Recognition of a Strand Edge on Spore-Associated Protein A

An exposed β-strand poses two chemical problems at once. Its backbone offers hydrogen bonds only to a partner in proper alignment, while its side chains form a surface that must be matched in shape and polarity. On Streptomyces spore-associated protein A, the target here, that surface mixes aromatic rings with acidic groups. The partner is a 76-residue minibinder.

Target sequence: MLAVASIATMTAATTATAATKAAAYNGACGSGYSVVNSVPVTGKGTVYLTYSARTGKNCVVTVRNSPGKPVYMYTYLTATDGSSDWVYDSGQYTSYAGPVYLPAKGICVDWGGSIESVSVSVSGSNCGRMAAGVVRHH

Starting binder: QRFRYRISDSVLETLVINAEILPDGTVVQKAVARPRRRRPGVSDGEHMRRVHEAIQGYLQAVNRELQALAARLMAQ

Computed backbone of the complex, before any changes:
């Protein structure tokens, strides 16, 4: 006795609810760099911290959620312990600021960025996952 | 057009800003800063905050000045 199984078509309603979607890391740090941390620039984009074992460097970029008219942005990177110079990239950008690089093997770094006066800075004081938020530096 | 600034003050030993007005009138800047030594009695966190604020102040001032210049040049 064969039971006829009714085929229930399950339609998964995919809700596209992201009105502000973070753009993925755009690869601007170049070959060999992989994302090791990120922090939102609330409502505007994301700052990515990357590392390359080949070069021993960190690299930072600040990426907008969506490209648009040029707006003032910056990104920066420095050693947490004050042992290095500070490196910045800033200007009117349509899509991203950076890259900026720092030799960082075995050290903690301070890093961050800004998009249209919304900014974020991450301290490397505990060399791990950091809570970050919107910070206006000026 | 390209511009180079070298700045020193009570917080920064040197700040070198290389700026450019691109053909479309946008301003871009790259900077390297060497802070002065942390003063006695100032925490590491406060020192880093002061250095960051100084660098940002100069970068924003240069950006505003060069944006104004770019706007005048584009109106020619």
């Amino acid at each position: 006795m064969l039971a006829v199984a009714s085929i229930a078509t399950m339609t998964a309603a995919t809700t596209a609810t992201a009105a502000t979607k973070a753009a993925a890391y755009n690869g601007a740090c170049g070959s060999g760099y992989s994302v090791v941390n990120s922090v939102p620039v609330t409502g505007k984009g994301t700052v990515y911290l990357t590392y390359s074992a080949r070069t021993g460097k960190n690299c930072v970029v600040t990426v907008r959620n969506s490209p648009g008219k040029p707006v003032y942005m910056y990104t920066y990177l420095t050693a947490t312990d004050g042992s290095s110079d500070w490196v910045y990239d800033s200007g009117q950008y349509t899509s991203y600021a950076g890259p900026v690089y720092l030799p960082a093997k075995g050290i903690c770094v301070d890093w961050g960025g800004s998009i249209e006066s919304v900014s974020v800075s991450v301290s490397g004081s505990n060399c791990g996952r950091m809570a970050a938020g919107v910070v206006r530096h000026h | 057009q390209r511009f180079r600034y070298r700045i020193s003050d009570s917080v920064l030993e040197t700040l070198v800003i290389n700026a450019e007005i691109l053909p479309d009138g946008t301003v871009v800047q790259k900077a390297v800063a060497r802070p002065r030594r942390r003063r006695p009695g100032v925490s590491d966190g406060e020192h880093m905050r002061r250095v960051h604020e100084a660098i940002q102040g100069y970068l924003q001032a240069v950006n505003r000045e060069l944006q104004a210049l770019a706007a005048r040049l584009m109106a020619q």

The binder's third strand pairs with the target strand running from W86 to Q92, and the binder's helix lies across target Y72, Y74, Y76, W86 and Y88. All structures and effects on binding are computed estimates, untested by experiment. Each mutant is made from the reference, the best design so far, and its substitutions are carried forward only if it improves on that design.

1. Against the starting reference, V28I is predicted to make a far poorer binder. V28, on the pairing strand, rests against target Y93, whereas the isoleucine meets target V122 in a different binding arrangement. The contacts do not show why one added methylene group should change so much.

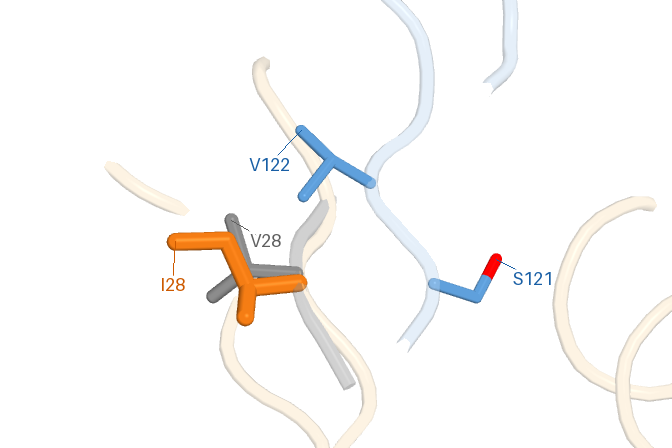
V28I near target S121 and V122, with the old binder laid onto the new pose, the old side chain gray, the new one orange and target residues blue. Here and below, any dashes link polar atoms that lie close in one sampled model; only those that persist from model to model count as bonds in the text.

2. Should R34K, H52T and Q60L be adopted, the target is expected to be held far more weakly. Lysine keeps the charge of R34 but not its salt bridge to target D85. On the helix, H52 hydrogen-bonds to target Y74 and Y88 amid a cluster of rings that threonine scarcely reaches. L60 preserves contact with target Y72, so the other substitutions are likelier causes, though neither is isolated.

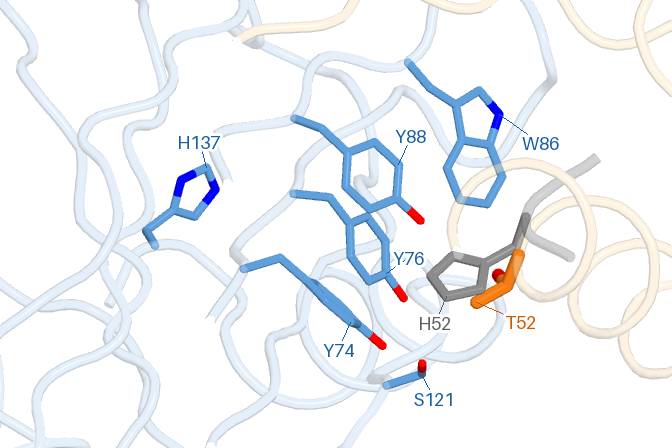
H52T among target Y74, Y76, W86 and Y88.

3. When binding is assessed for the A33E, R34V, M48R mutant, it is predicted to be far weaker than for the reference. No reliable complex emerges. In the reference, A33 pairs with target W86, R34 engages target D85, and M48 covers target T80 and W86. Placing charges beside the indole while removing a salt bridge is plausibly costly.

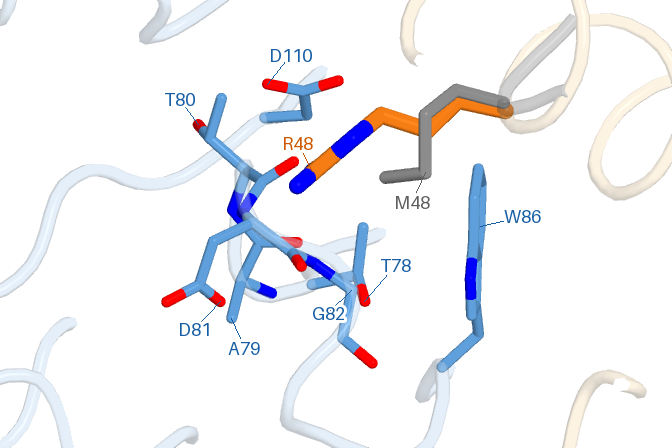
M48R laid onto the earlier design's pose, near target T80, D81 and W86.

4. Compared with the reference, V32N, P35W and L59W give a much poorer binder in the model. Its position on the target is uncertain. V32, P35 and L59 ordinarily lie against target D85, W86 and Y88, respectively, and two tryptophans may be more than this aromatic surface can accommodate.

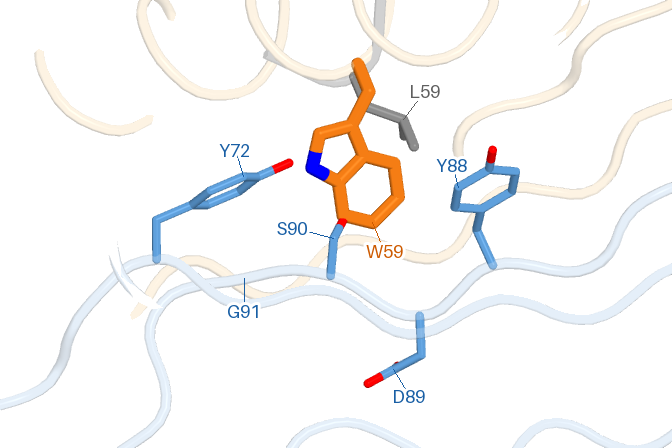
L59W laid onto the earlier design's pose, near target Y72, Y88 and S90.

5. With V27I, R34Y and Q67M in place, the predicted hold on the target is far weaker. Strand position 27 and helix position 67 still touch target Q92, but the former loses a hydrogen bond to it. Tyrosine replaces the salt bridge to target D85 with simple packing, and the binder shifts.

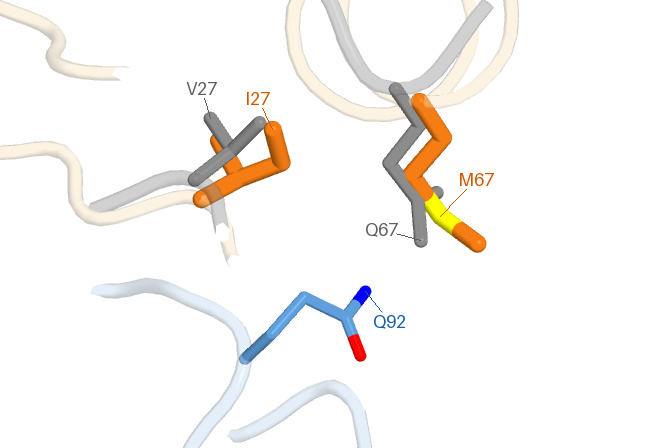
V27I and Q67M beside target Q92.

6. Assessed alone, V27I is computed to bind less strongly than the reference. Main-chain pairing with target Q92 survives, but the additional hydrogen bond from the binder backbone to that residue is lost. The larger side chain may disturb the local geometry on which this bond depends.

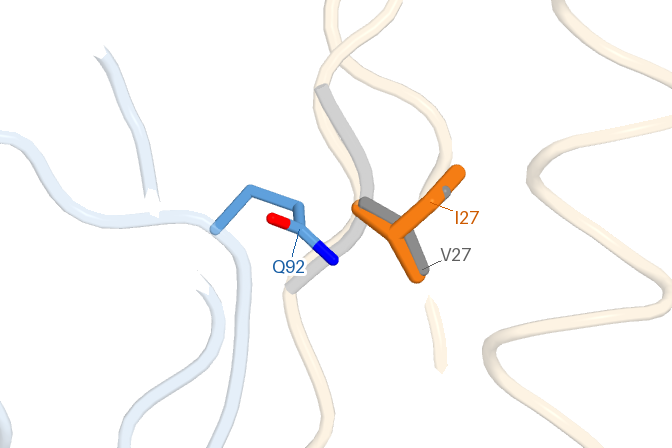
V27I beside target Q92.

7. Against the reference, R34Y by itself is predicted to leave a far poorer binder. Neutral tyrosine cannot replace the charge pair with target D85 and finds no lasting contact. The binder shifts, and its V27 and N63 lose hydrogen bonds to target Q92, suggesting that the salt bridge helps align the whole strand.

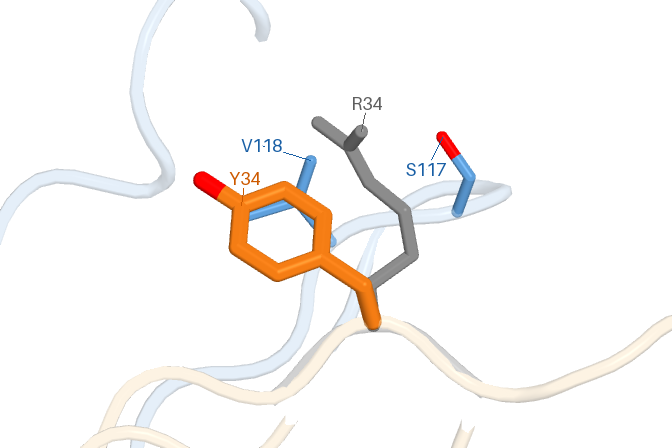
R34Y near target S117 and V118, with the old binder laid onto the new pose.

8. Should H52S, Q56Y and Q67N be introduced into the helix, the modelled grip becomes much weaker. Serine touches target W86 but lacks the hydrogen bonds and wider aromatic contacts of histidine. Y56 stays against target Y74, while the shorter N67 only grazes target Q92, which also loses hydrogen bonds from binder V27 and N63. The loss of H52, shared with mutant 2, is a reasonable suspect.

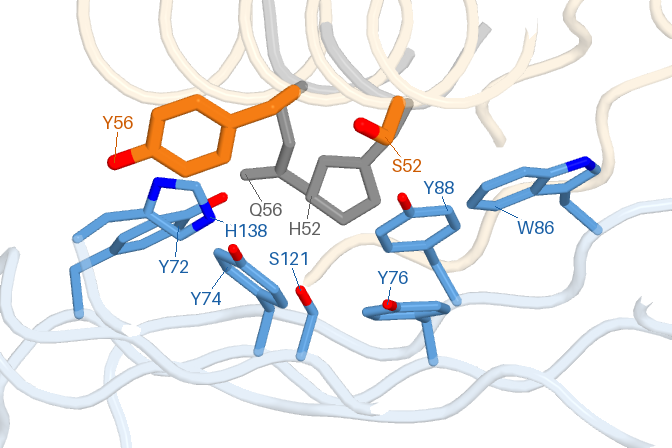
H52S and Q56Y among target Y72, Y74, Y76, W86 and Y88.

9. For the A31M mutant, computed binding falls far below that of the reference. A31 pairs with the backbone of target Y88 in the middle of the strand. The mutant cannot be placed with confidence, so crowding of the nearby target rings by methionine remains an inference.

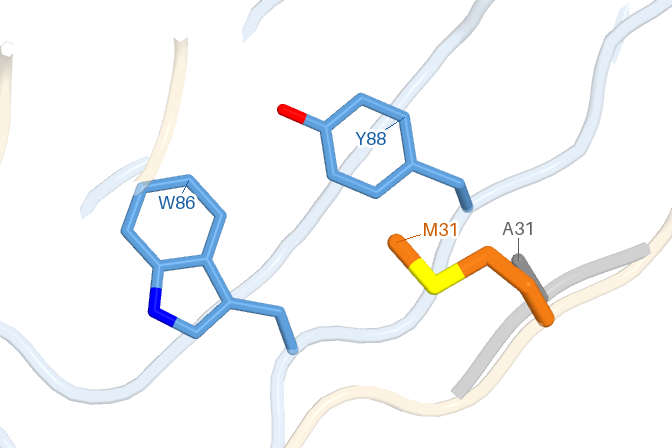
A31M near target W86 and Y88.

10. Relative to the reference, P35L is predicted to yield a much poorer binder. P35 sits against target W86 at the end of the pairing strand, and with leucine no dependable arrangement is found. The compact proline ring probably supplies both a close fit and a useful restraint on the backbone.

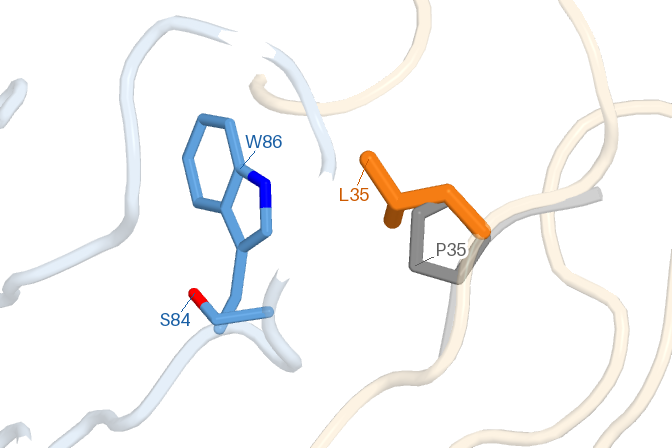
P35L near target S84 and W86.

11. If T26V, R34E and P35V are adopted, the target is expected to be held far less tightly. The model settles on no clear complex. Valine removes a hydroxyl beside target P70 and Q92, glutamate would face the like charge of target D85, and the proline against target W86 is gone. Their separate costs cannot be assigned.

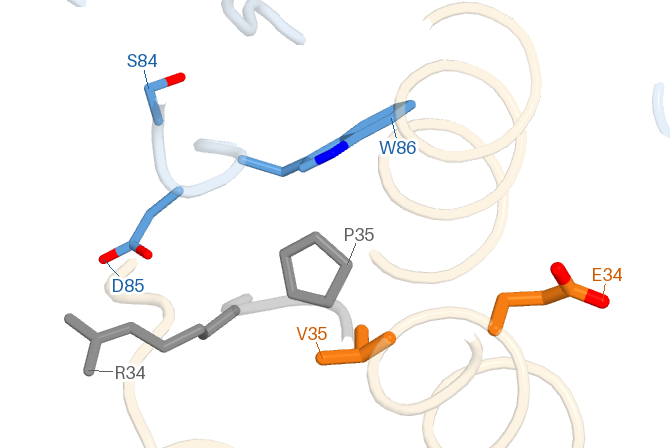
P35V and R34E laid onto the earlier design's pose, near target S84, D85 and W86.

12. Binding of the V28Y, A31S, E53S mutant is modelled as far weaker than that of the reference. Y28 still meets target Y93, S31 still pairs with target Y88, and helix position 53 stays out of contact. These local contacts explain little, although binder V27 and N63 again lose hydrogen bonds to target Q92.

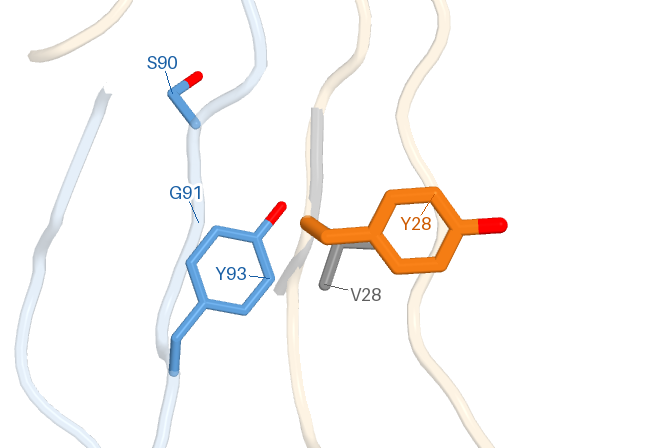
V28Y near target S90, G91 and Y93.

13. Against the reference, T26R is predicted to make a far better binder. At the start of the pairing strand, arginine retains the contacts of threonine with target P70 and Q92 and adds a hydrogen bond to the Q92 backbone. Its long reach and terminal donors probably secure this end of the strand. Elsewhere, binder M48 gains contact with target D110, and binder R49 approaches the like-charged target R136. This mutant becomes the reference.

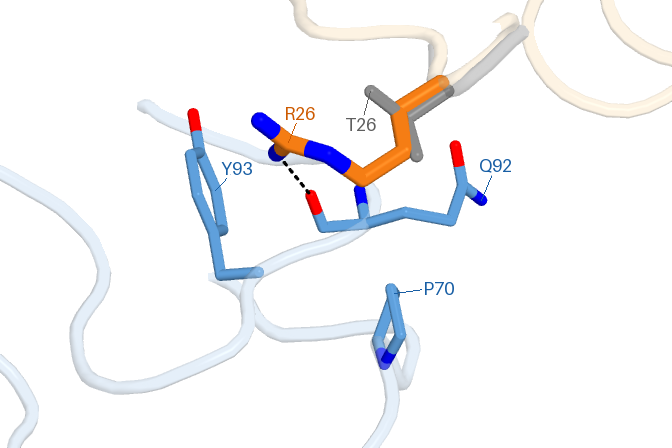
T26R beside target P70, Q92 and Y93.

14. Should R6D be adopted, the target is expected to be held about as tightly. On the binder's first strand, neither residue makes a persistent target contact, which may explain the tolerance of charge reversal. Binder M48 and R49 draw away from target D110 and R136, respectively. The reference keeps R6.

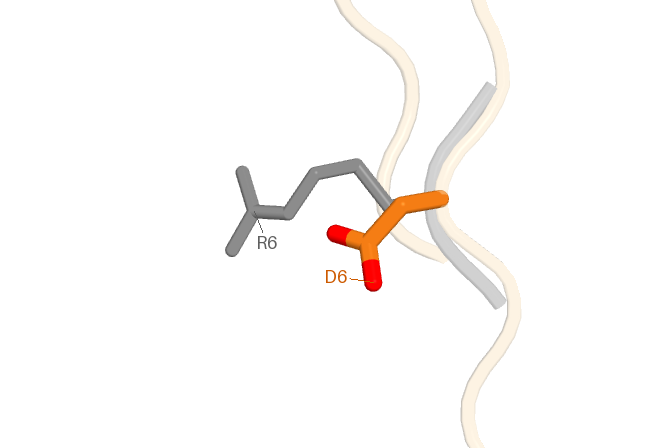
R6D, with no target residue close enough to be drawn.

15. On assessment, the A33L mutant is predicted to bind less strongly than the reference. Leucine maintains backbone pairing with target W86 and adds packing against W86 and Y88. However, binder H52 loses its hydrogen bond and packing with target Y74, and binder M48 leaves target D110. The added bulk appears to displace more valuable interactions.

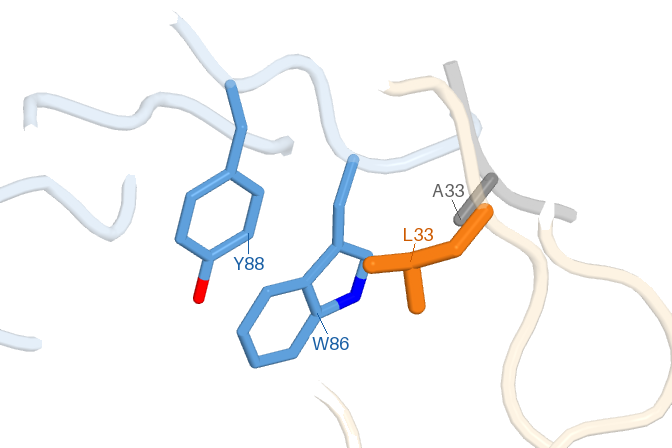
A33L beside target W86 and Y88.

16. Compared with the reference, R26E, Q56A and L59T produce a far poorer binder in the model. Glutamate cannot donate the hydrogen bond that arginine gives to target Q92. On the helix, A56 hardly reaches target Y74, and both it and T59 give up contact with target Y88. The loss may be spread over strand and helix.

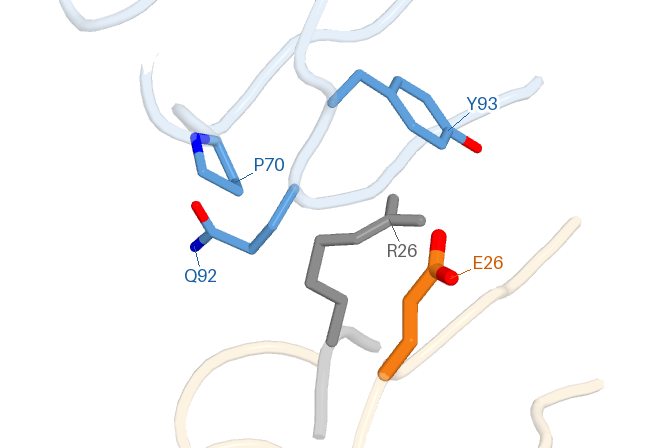
R26E near target P70, Q92 and Y93.

17. With Q1M, D44L and Q56V in place, the target is predicted to be held more tightly. Position 1 remains out of contact. On the helix, L44 gains packing against target D81, which aspartate may have found repulsive, and V56 keeps contact with target Y74 while releasing Y88. Binder R49 also moves away from target R136. No single substitution can be credited, and all three pass into the new reference.

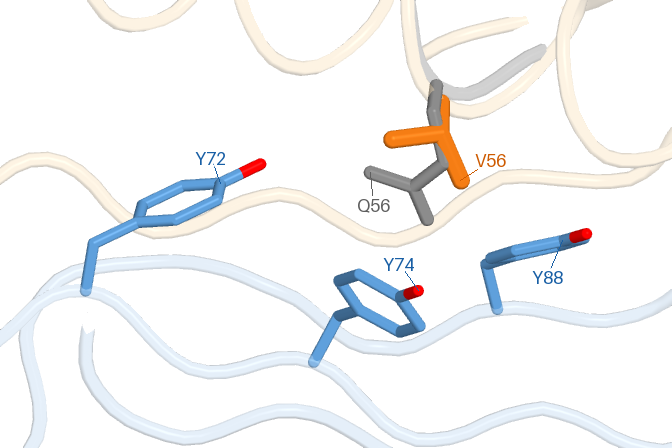
Q56V near target Y72, Y74 and Y88.

18. For the R34Y, V56I, L59T mutant, computed binding is weaker than for the reference. I56 still covers target Y74, but Y34 merely rests on target D85 and T59 no longer covers target Y88. Hydrogen bonds from binder Q29 to target S90 and from binder H52 to target Y74 also disappear. The contacts leave unexplained why the penalty is milder than for R34Y alone in the starting design.

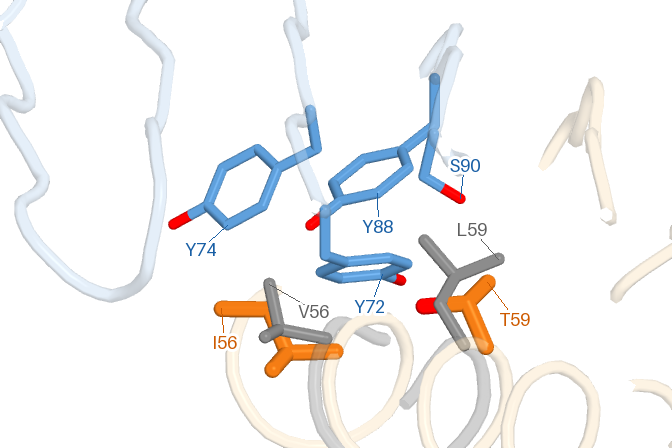
V56I and L59T near target Y72, Y74, Y88 and S90.

19. Against the reference, V27S, R34Y and L59A are predicted to leave a far poorer binder. The three positions lose their respective target partners, Q92, D85 and Y88, as the binder shifts, and the same hydrogen bonds from Q29 and H52 are lost. Weakening both ends of the strand together with the helix probably leaves too little to fix the alignment.

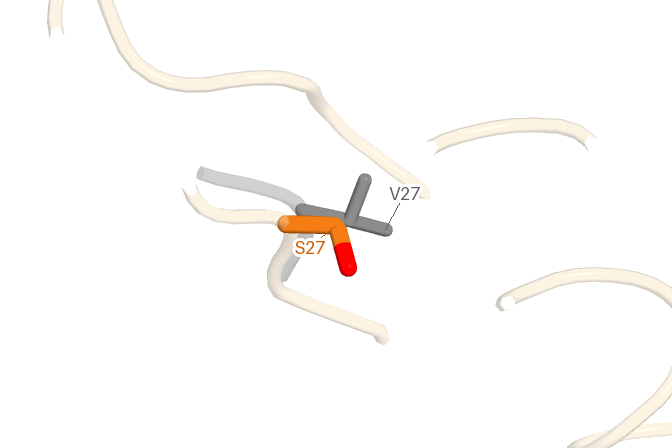
V27S, with the old binder laid onto the new pose and no target residue close enough to be drawn.

The best design overall is mutant 17, which carries Q1M, T26R, D44L and Q56V. It is predicted to bind far better than the starting design, and its interface is modelled with confidence.

Final binder: MRFRYRISDSVLETLVINAEILPDGRVVQKAVARPRRRRPGVSLGEHMRRVHEAIVGYLQAVNRELQALAARLMAQ

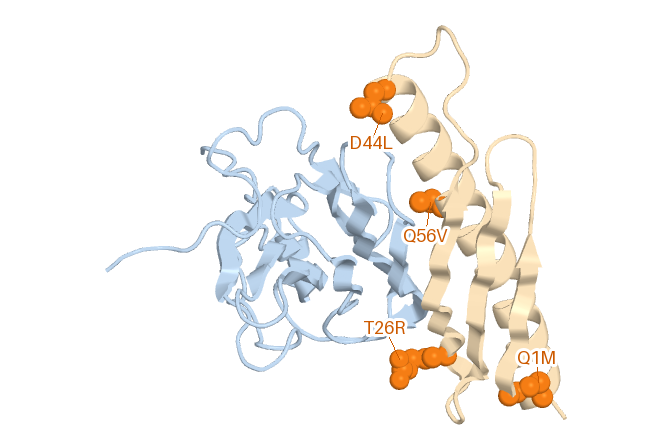
The final complex, with the target pale blue, the binder pale orange and the side chains that differ from the start as orange spheres.

The predictions favor a binder strand that pairs through positions 27, 29, 31 and 33 with target Q92, S90, Y88 and W86, and that has an arginine near each end: R26 for the backbone of target Q92, and R34 for the carboxylate of target D85. Between them, compact side chains are preferred, valine at 27 and 28 and alanine at 31 and 33, while K30 pairs with target D89. Proline at 35 closes the strand against target W86.

On the helix, the evidence comes from combined substitutions and is less direct. It favors histidine at 52 to hydrogen-bond among the target tyrosines, methionine at 48 and leucine at 59 to cover target W86 and Y88, and the set that includes leucine at 44 and valine at 56. The models argue against enlarging the small strand residues, removing either arginine or the proline, and shortening the side chains at 52 and 59. Extra packing is unlikely to help where it costs an established hydrogen bond.